A histidine on a short strand sits at the centre of this site, with a helix on one side and a patch of aromatic and other nonpolar side chains on the other. The target is CD209 antigen-like protein A isoform X1 from Mugil cephalus, possibly just one domain of it.

Target sequence: MKWSWYIFLPSHTVIENTEAKLNDTTRDRDELKEKLNVCEARLNVTIRDKDALKERLNVCGDYSRQGWVHFGGSLYYISSEQKSWQDSRSDCQQRGADLVVINSREEQEFTRQFQKVTWIGLTDRETEGKWMWVDGTPLTMSFWGNGEPNSHDGNDEDCGEMKFLDNENSWNDKPCDIETVWICEKLLSVA

The starting design is a 63-residue minibinder: MSEEDRAISALKTNIQVKANELGKILSSGGDSEEDIEEIIILIAFILLYAKVLIEALREKRKQ

Predicted structure:
Amino acid sequence: MKWSWYIFLPSHTVIENTEAKLNDTTRDRDELKEKLNVCEARLNVTIRDKDALKERLNVCGDYSRQGWVHFGGSLYYISSEQKSWQDSRSDCQQRGADLVVINSREEQEFTRQFQKVTWIGLTDRETEGKWMWVDGTPLTMSFWGNGEPNSHDGNDEDCGEMKFLDNENSWNDKPCDIETVWICEKLLSVA
Amino acid sequence: MSEEDRAISALKTNIQVKANELGKILSSGGDSEEDIEEIIILIAFILLYAKVLIEALREKRKQ
């Protein structure tokens, strides 16, 4: 009896059960395919400017293949290497970008989600204690960690980093020559 | 990190970002015509990134 089961043709019941499982799986797949087709058809009818959407999708797809992340009208690149603040900025500029400038709470939340200590586009190198973004805009909204910035022993060449990753208030000041991961930002251009 | 691994990581992040935006619209009502159009657009981006992600994962498996 035991060996007959292992070396024999499937019993009538086993064949029926296998066919029933195949039929259920095929039905589930066909149902999902039909739901997808309906969604695609509704997308084509509802979207008012399909050509513009297709172009945006193509551009974002191409940048995603290059490792860029799209958020809030900008593209973001996070390094796997570590560099000084200035060398990080130079790398961003070679990519047609600059170090990230954080202009909103939403952008702060997004950049913190990378969960890496990173250089951001903030420095007081030009005037000690006066923090400026790399794009020349003044610092108006800030997310400094508790007790930060804390002027390091009279050093007037500090740069901003995203450090306290479990807190909305996550920025720290650090000597600009320290090497760490960085985030580049550039505006998404959809011509 | 290889360029393949960077692309795969970015694609997963792009999906997560669009899923979060979708969740915010649904949490705030999500029933105006403008909201419905944005929901459809977000789904289109998620499908694009998923397709590109599947292609990238298949290509990595050939290596």

The histidine is the target's H70, and the binder meets the surface around it with two helices. Every structure and effect described here comes from a computer prediction, and none is measured. Each mutant carries one swap and is compared with the working design, the best one so far.

## Position 48

Problem: What does L to M at position 48, in the binder's second helix, do?

Solution: The mutant is a better predicted binder and becomes the working design. L48 touches only the target's L57, whereas M48 also reaches C60 and G61, and the binder's F45 gains contact with target H70. The longer, flexible side chain probably fills the space that glycine leaves open on the target helix.

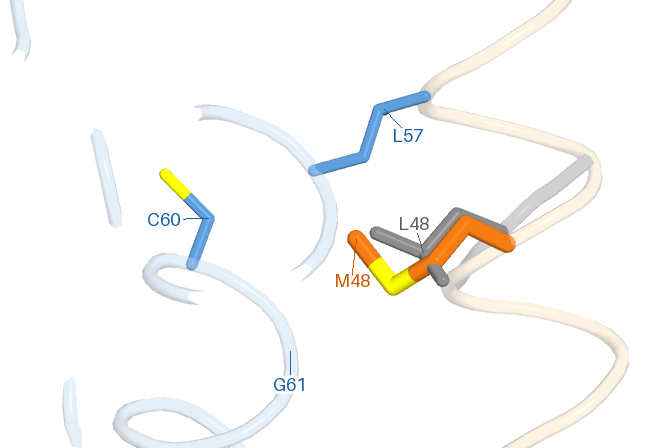
L to M at position 48 near target L57, C60 and G61, with the old side chain gray, the new one orange and target residues blue. The close-ups each come from a single predicted structure, whose polar contacts are dashed; the text counts only contacts that most of the models share.

## Position 41

Problem: How does the second helix take I to T at position 41?

Solution: The predicted effect is strongly negative. I41 rests against the target's L53, and with threonine the model cannot place the binder reliably. A smaller, more polar side chain may cover the leucine less well, but without a dependable structure that is only a guess.

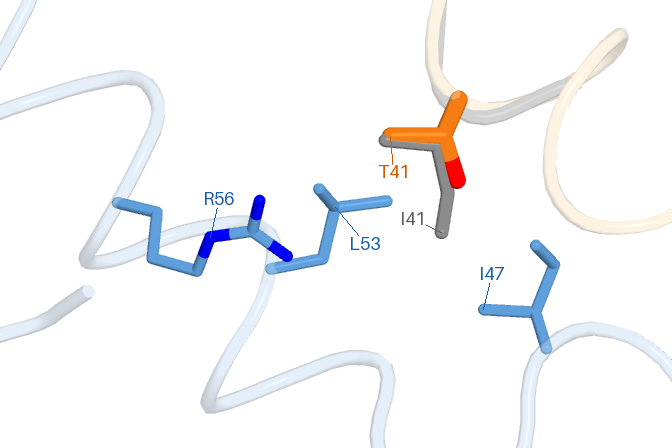
I to T at position 41, overlaid on the earlier design's pose, with target I47, L53 and R56.

## Position 18

Problem: What follows from K to Y at position 18, in the first helix?

Solution: This swap is predicted to weaken binding greatly. Tyrosine hydrogen-bonds to the target's H70 just as lysine does, but binder R6 loses its bond to target Y77, and binder F45 leaves H70. The rigid ring may disturb the wider fit even while the local bond survives.

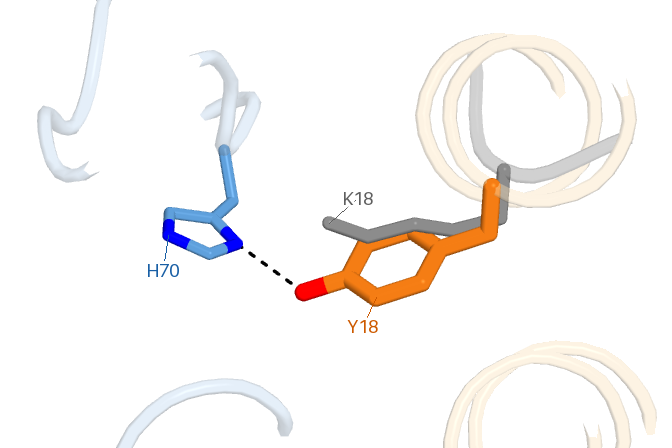
K to Y at position 18 beside target H70.

## Position 40

Problem: What about I to E at position 40, in the second helix?

Solution: The mutant is less likely to bind, by the model. I40 lies against the target's I47, while E40 finds no lasting partner. A charged carboxylate is presumably a poor substitute for hydrocarbon next to isoleucine.

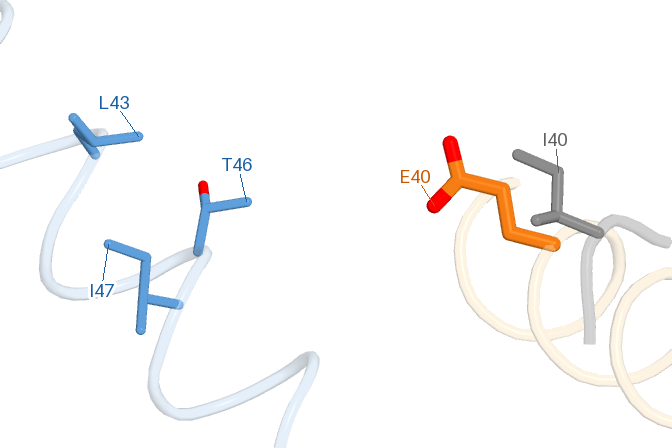
I to E at position 40 with target L43, T46 and I47.

## Position 11

Problem: How does L to N at position 11, in the first helix, fare?

Solution: The swap is predicted to strengthen binding, and it joins M48 in the working design. Leucine merely leans on the target's S64, but asparagine hydrogen-bonds to both its side chain and its backbone. An amide seems the better match for this polar spot. Around target H70, binder Y49 gains packing and a hydrogen bond, while binder K18 trades its bond for packing.

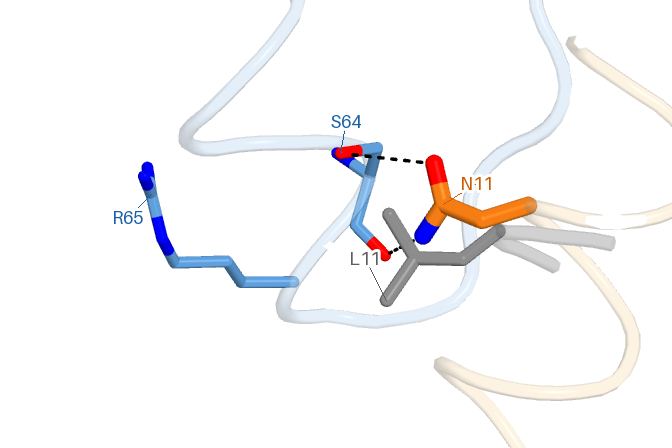
L to N at position 11 with target S64 and R65.

## Position 45

Problem: What is the effect of F to E at position 45, in the second helix?

Solution: The result is a poorer predicted binder. F45 spans the target's R56, L57, C60 and H70, and glutamate keeps only L57, making no salt bridge with R56. Binder K18 regains its bond to H70, but the binder's R6, A44 and Y49 each lose a contact. This patch appears to favor a broad ring over a charge.

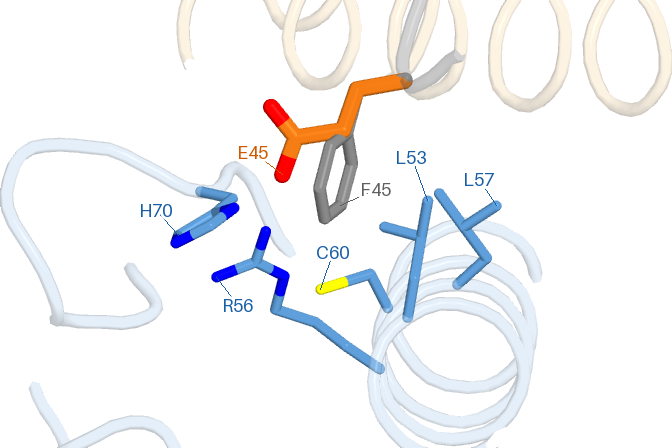
F to E at position 45 with target L53, R56, L57, C60 and H70.

## Isoleucine at position 45

Problem: And what of F to I at position 45?

Solution: By the model, this mutant is much less likely to bind. Isoleucine also holds only the target's L57, and binder I41, A44 and Y49 come away from target L53, L57 and H70, respectively. Being hydrophobic is apparently not enough, since a short, branched side chain lacks the ring's reach.

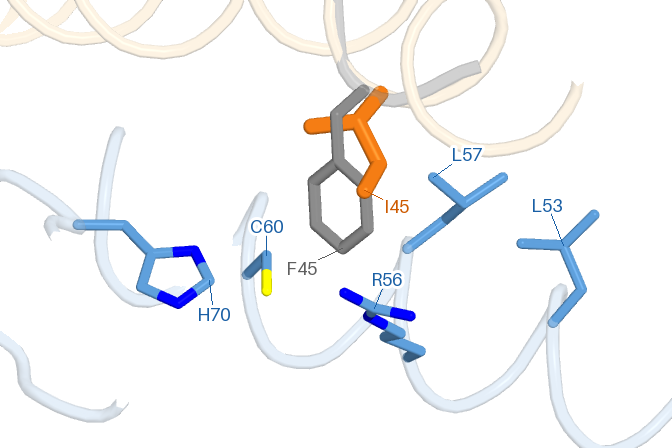
F to I at position 45 with target L53, R56, L57, C60 and H70.

## Position 14

Problem: What does N to W at position 14 do in the first helix?

Solution: It makes a far poorer predicted binder. N14 hydrogen-bonds to the backbone of the target's W68 and H70 and nestles against V69. With tryptophan, no trustworthy arrangement emerges. A small amide can both donate and accept bonds along a strand edge, which the bulky indole probably cannot reproduce.

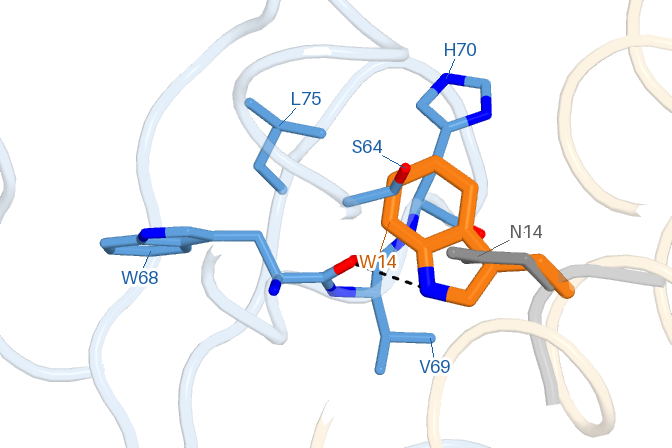
N to W at position 14 with target S64, W68, V69, H70 and L75.

## Position 17

Problem: How does V to K at position 17, in the first helix, turn out?

Solution: Binding is predicted to weaken sharply. V17 sits against the target's F71 and F110. Lysine keeps F110 and hydrogen-bonds to target Q113, but gives up F71. The new bond seems not to repay the lost packing and the cost of a charge near this nonpolar patch.

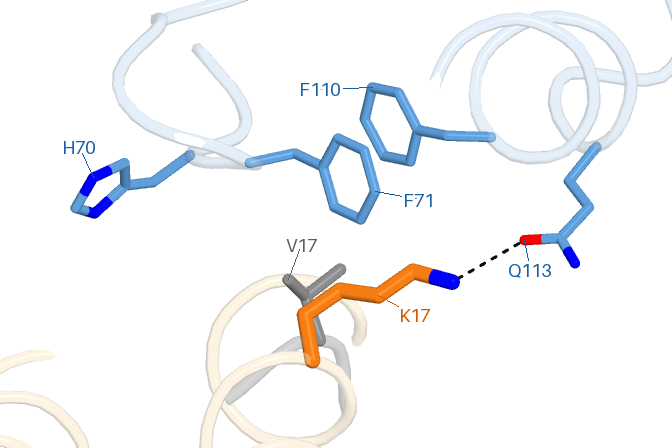
V to K at position 17 with target H70, F71, F110 and Q113.

## Methionine at position 17

Problem: What happens with V to M at position 17?

Solution: The predicted effect is about neutral, and the working design keeps valine. Methionine touches the target's F71 and F110 just as valine does. Taken with the lysine mutant, this suggests that nonpolar contact with both rings matters more than side-chain length.

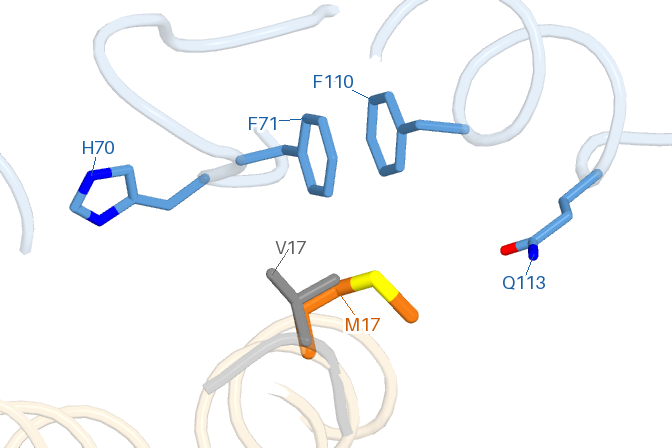
V to M at position 17 with target H70, F71, F110 and Q113.

## Position 49

Problem: How does the second helix respond to Y to W at position 49?

Solution: The mutant is a much poorer predicted binder. Y49 lies against the target's C60, S64 and H70 and hydrogen-bonds to H70. Tryptophan retains only the packing on H70, and binder K18 and F45 both lose touch with that histidine. The larger ring, which lacks tyrosine's hydroxyl, may crowd its neighbours out.

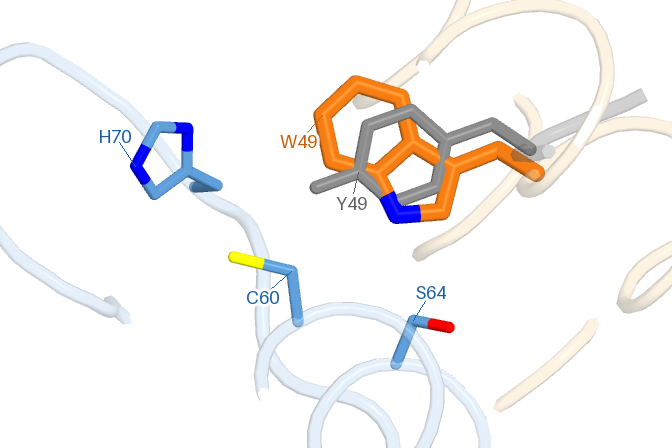
Y to W at position 49 with target C60, S64 and H70.

## Position 7

Problem: What comes of A to D at position 7, early in the first helix?

Solution: The predicted effect is negative. A7 tucks against the target's R65, whereas aspartate touches G67 and forms no salt bridge with the arginine. Binder R6, N14 and V52 pick up contacts, but R6 loses its bond to target S80, and binder N11 its bond to the target's S64 backbone. The larger, charged group may nudge the helix out of place.

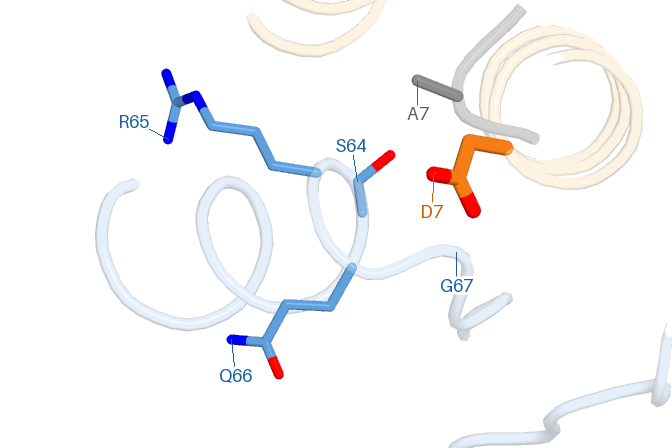
A to D at position 7 with target S64, R65, Q66 and G67.

## Proline at position 45

Problem: What does F to P at position 45 bring?

Solution: The model makes this mutant far less likely to bind. F45 covers the target's R56, L57, C60 and H70, and with proline the binder's placement becomes uncertain. Proline removes the aromatic ring and lacks the backbone NH that a helix uses, so lost packing and a distorted helix could both contribute.

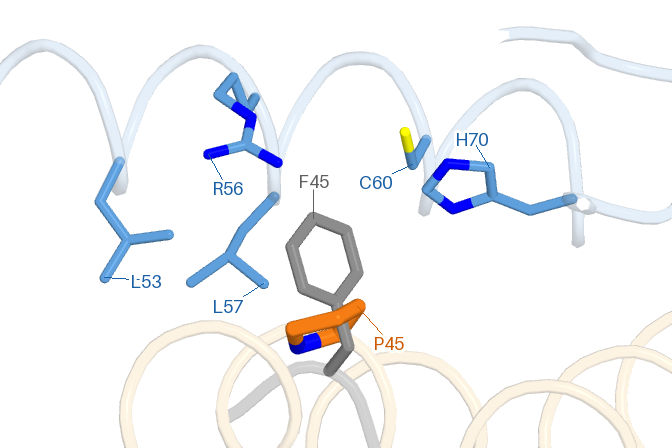
F to P at position 45, overlaid on the earlier design's pose, with target L53, R56, L57, C60 and H70.

## Position 41 revisited

Problem: How does I to T at position 41 fare now that the binder carries N11?

Solution: Predicted binding is essentially unchanged, and isoleucine stays. Threonine only grazes the target's L53 and R56, where isoleucine sits against L53. The same swap is very costly before N11 is present, so that residue's bonds may make this contact less necessary. The earlier result could also partly reflect uncertainty in the prediction.

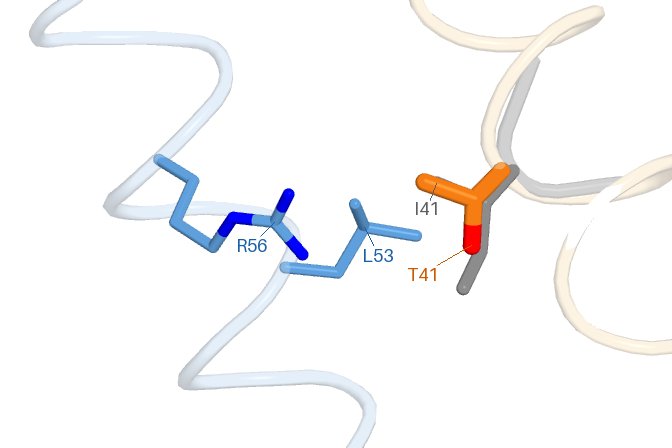
I to T at position 41 with target L53 and R56.

## Serine at position 18

Problem: What is the result of K to S at position 18?

Solution: The swap is predicted to weaken binding. K18 now lies along the target's H70, while serine makes no consistent contact, and binder Y49 also loses its packing on H70. Serine is probably too short to help enclose the histidine.

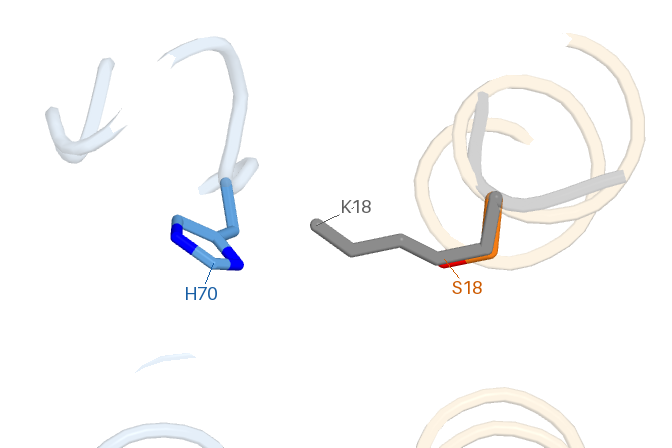
K to S at position 18 beside target H70.

## Position 6

Problem: What does R to F at position 6, in the first helix, change?

Solution: The mutant is about as likely to bind, by the model, so arginine is kept. R6 packs against the target's Y77 and hydrogen-bonds to Y77, S80 and the backbone of I78. Phenylalanine simply rests on S80. The contacts do not explain why so much can go at so little cost, though exposed hydrogen bonds often add little because water competes for them.

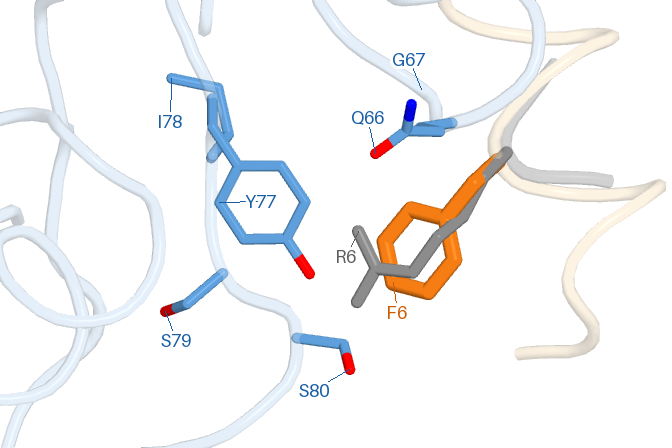
R to F at position 6 with target Q66, G67, Y77, I78, S79 and S80.

## Asparagine at position 18

Problem: How does K to N at position 18 play out?

Solution: Its predicted effect is large and negative. K18 leans on the target's H70, and with asparagine the model settles on no reliable complex. Tyrosine, serine and asparagine all lack lysine's long, flexible chain and positive charge, and these mutants do not reveal which feature counts more.

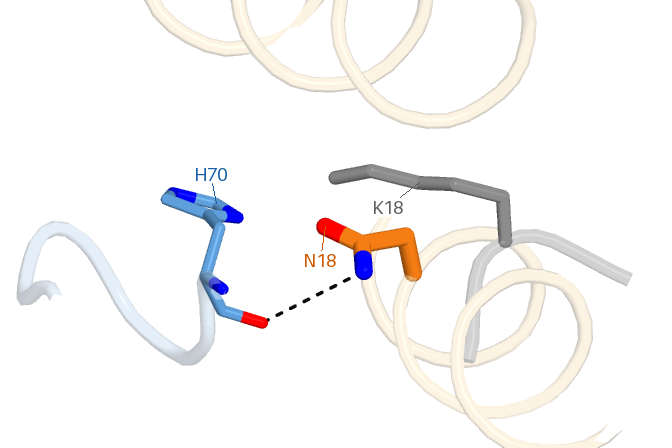
K to N at position 18 beside target H70.

## What this target wants

The best design overall carries two swaps, L to M at position 48 and L to N at position 11. It is a far better predicted binder than the start, and the model is confident in its interface.

Final sequence: MSEEDRAISANKTNIQVKANELGKILSSGGDSEEDIEEIIILIAFILMYAKVLIEALREKRKQ

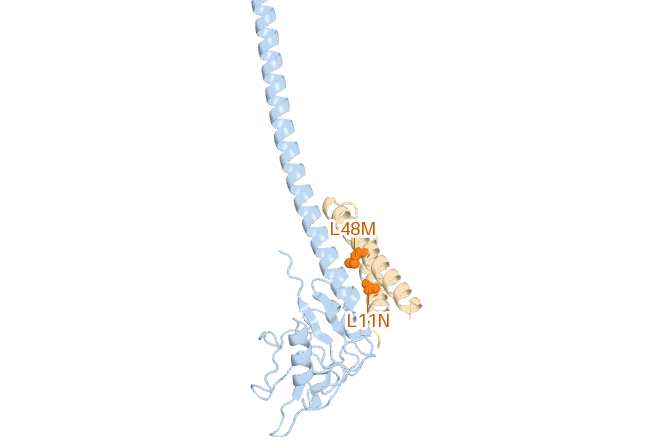
The whole final complex, with the target pale blue, the binder pale orange and the side chains that differ from the start as orange spheres.

On the binder's first helix, the predictions favor small amides at positions 11 and 14, bonding to the target's S64 and to the backbone of W68 and H70. They also favor a nonpolar side chain at 17, valine or methionine, against target F71 and F110, and alanine over aspartate at 7.

On the second helix, they favor methionine at 48 over target L57, C60 and G61, and isoleucine over glutamate at 40. The binder's F45 and Y49 join its K18 around target H70, and every replacement tried at these positions weakens predicted binding. Position 6 tolerates phenylalanine, and position 41 tolerates threonine only in the design with N11.

The predictions argue against the charges tried at binder positions 7, 17, 40 and 45, against tryptophan at 14 or 49, and against giving up the aromatic ring at 45.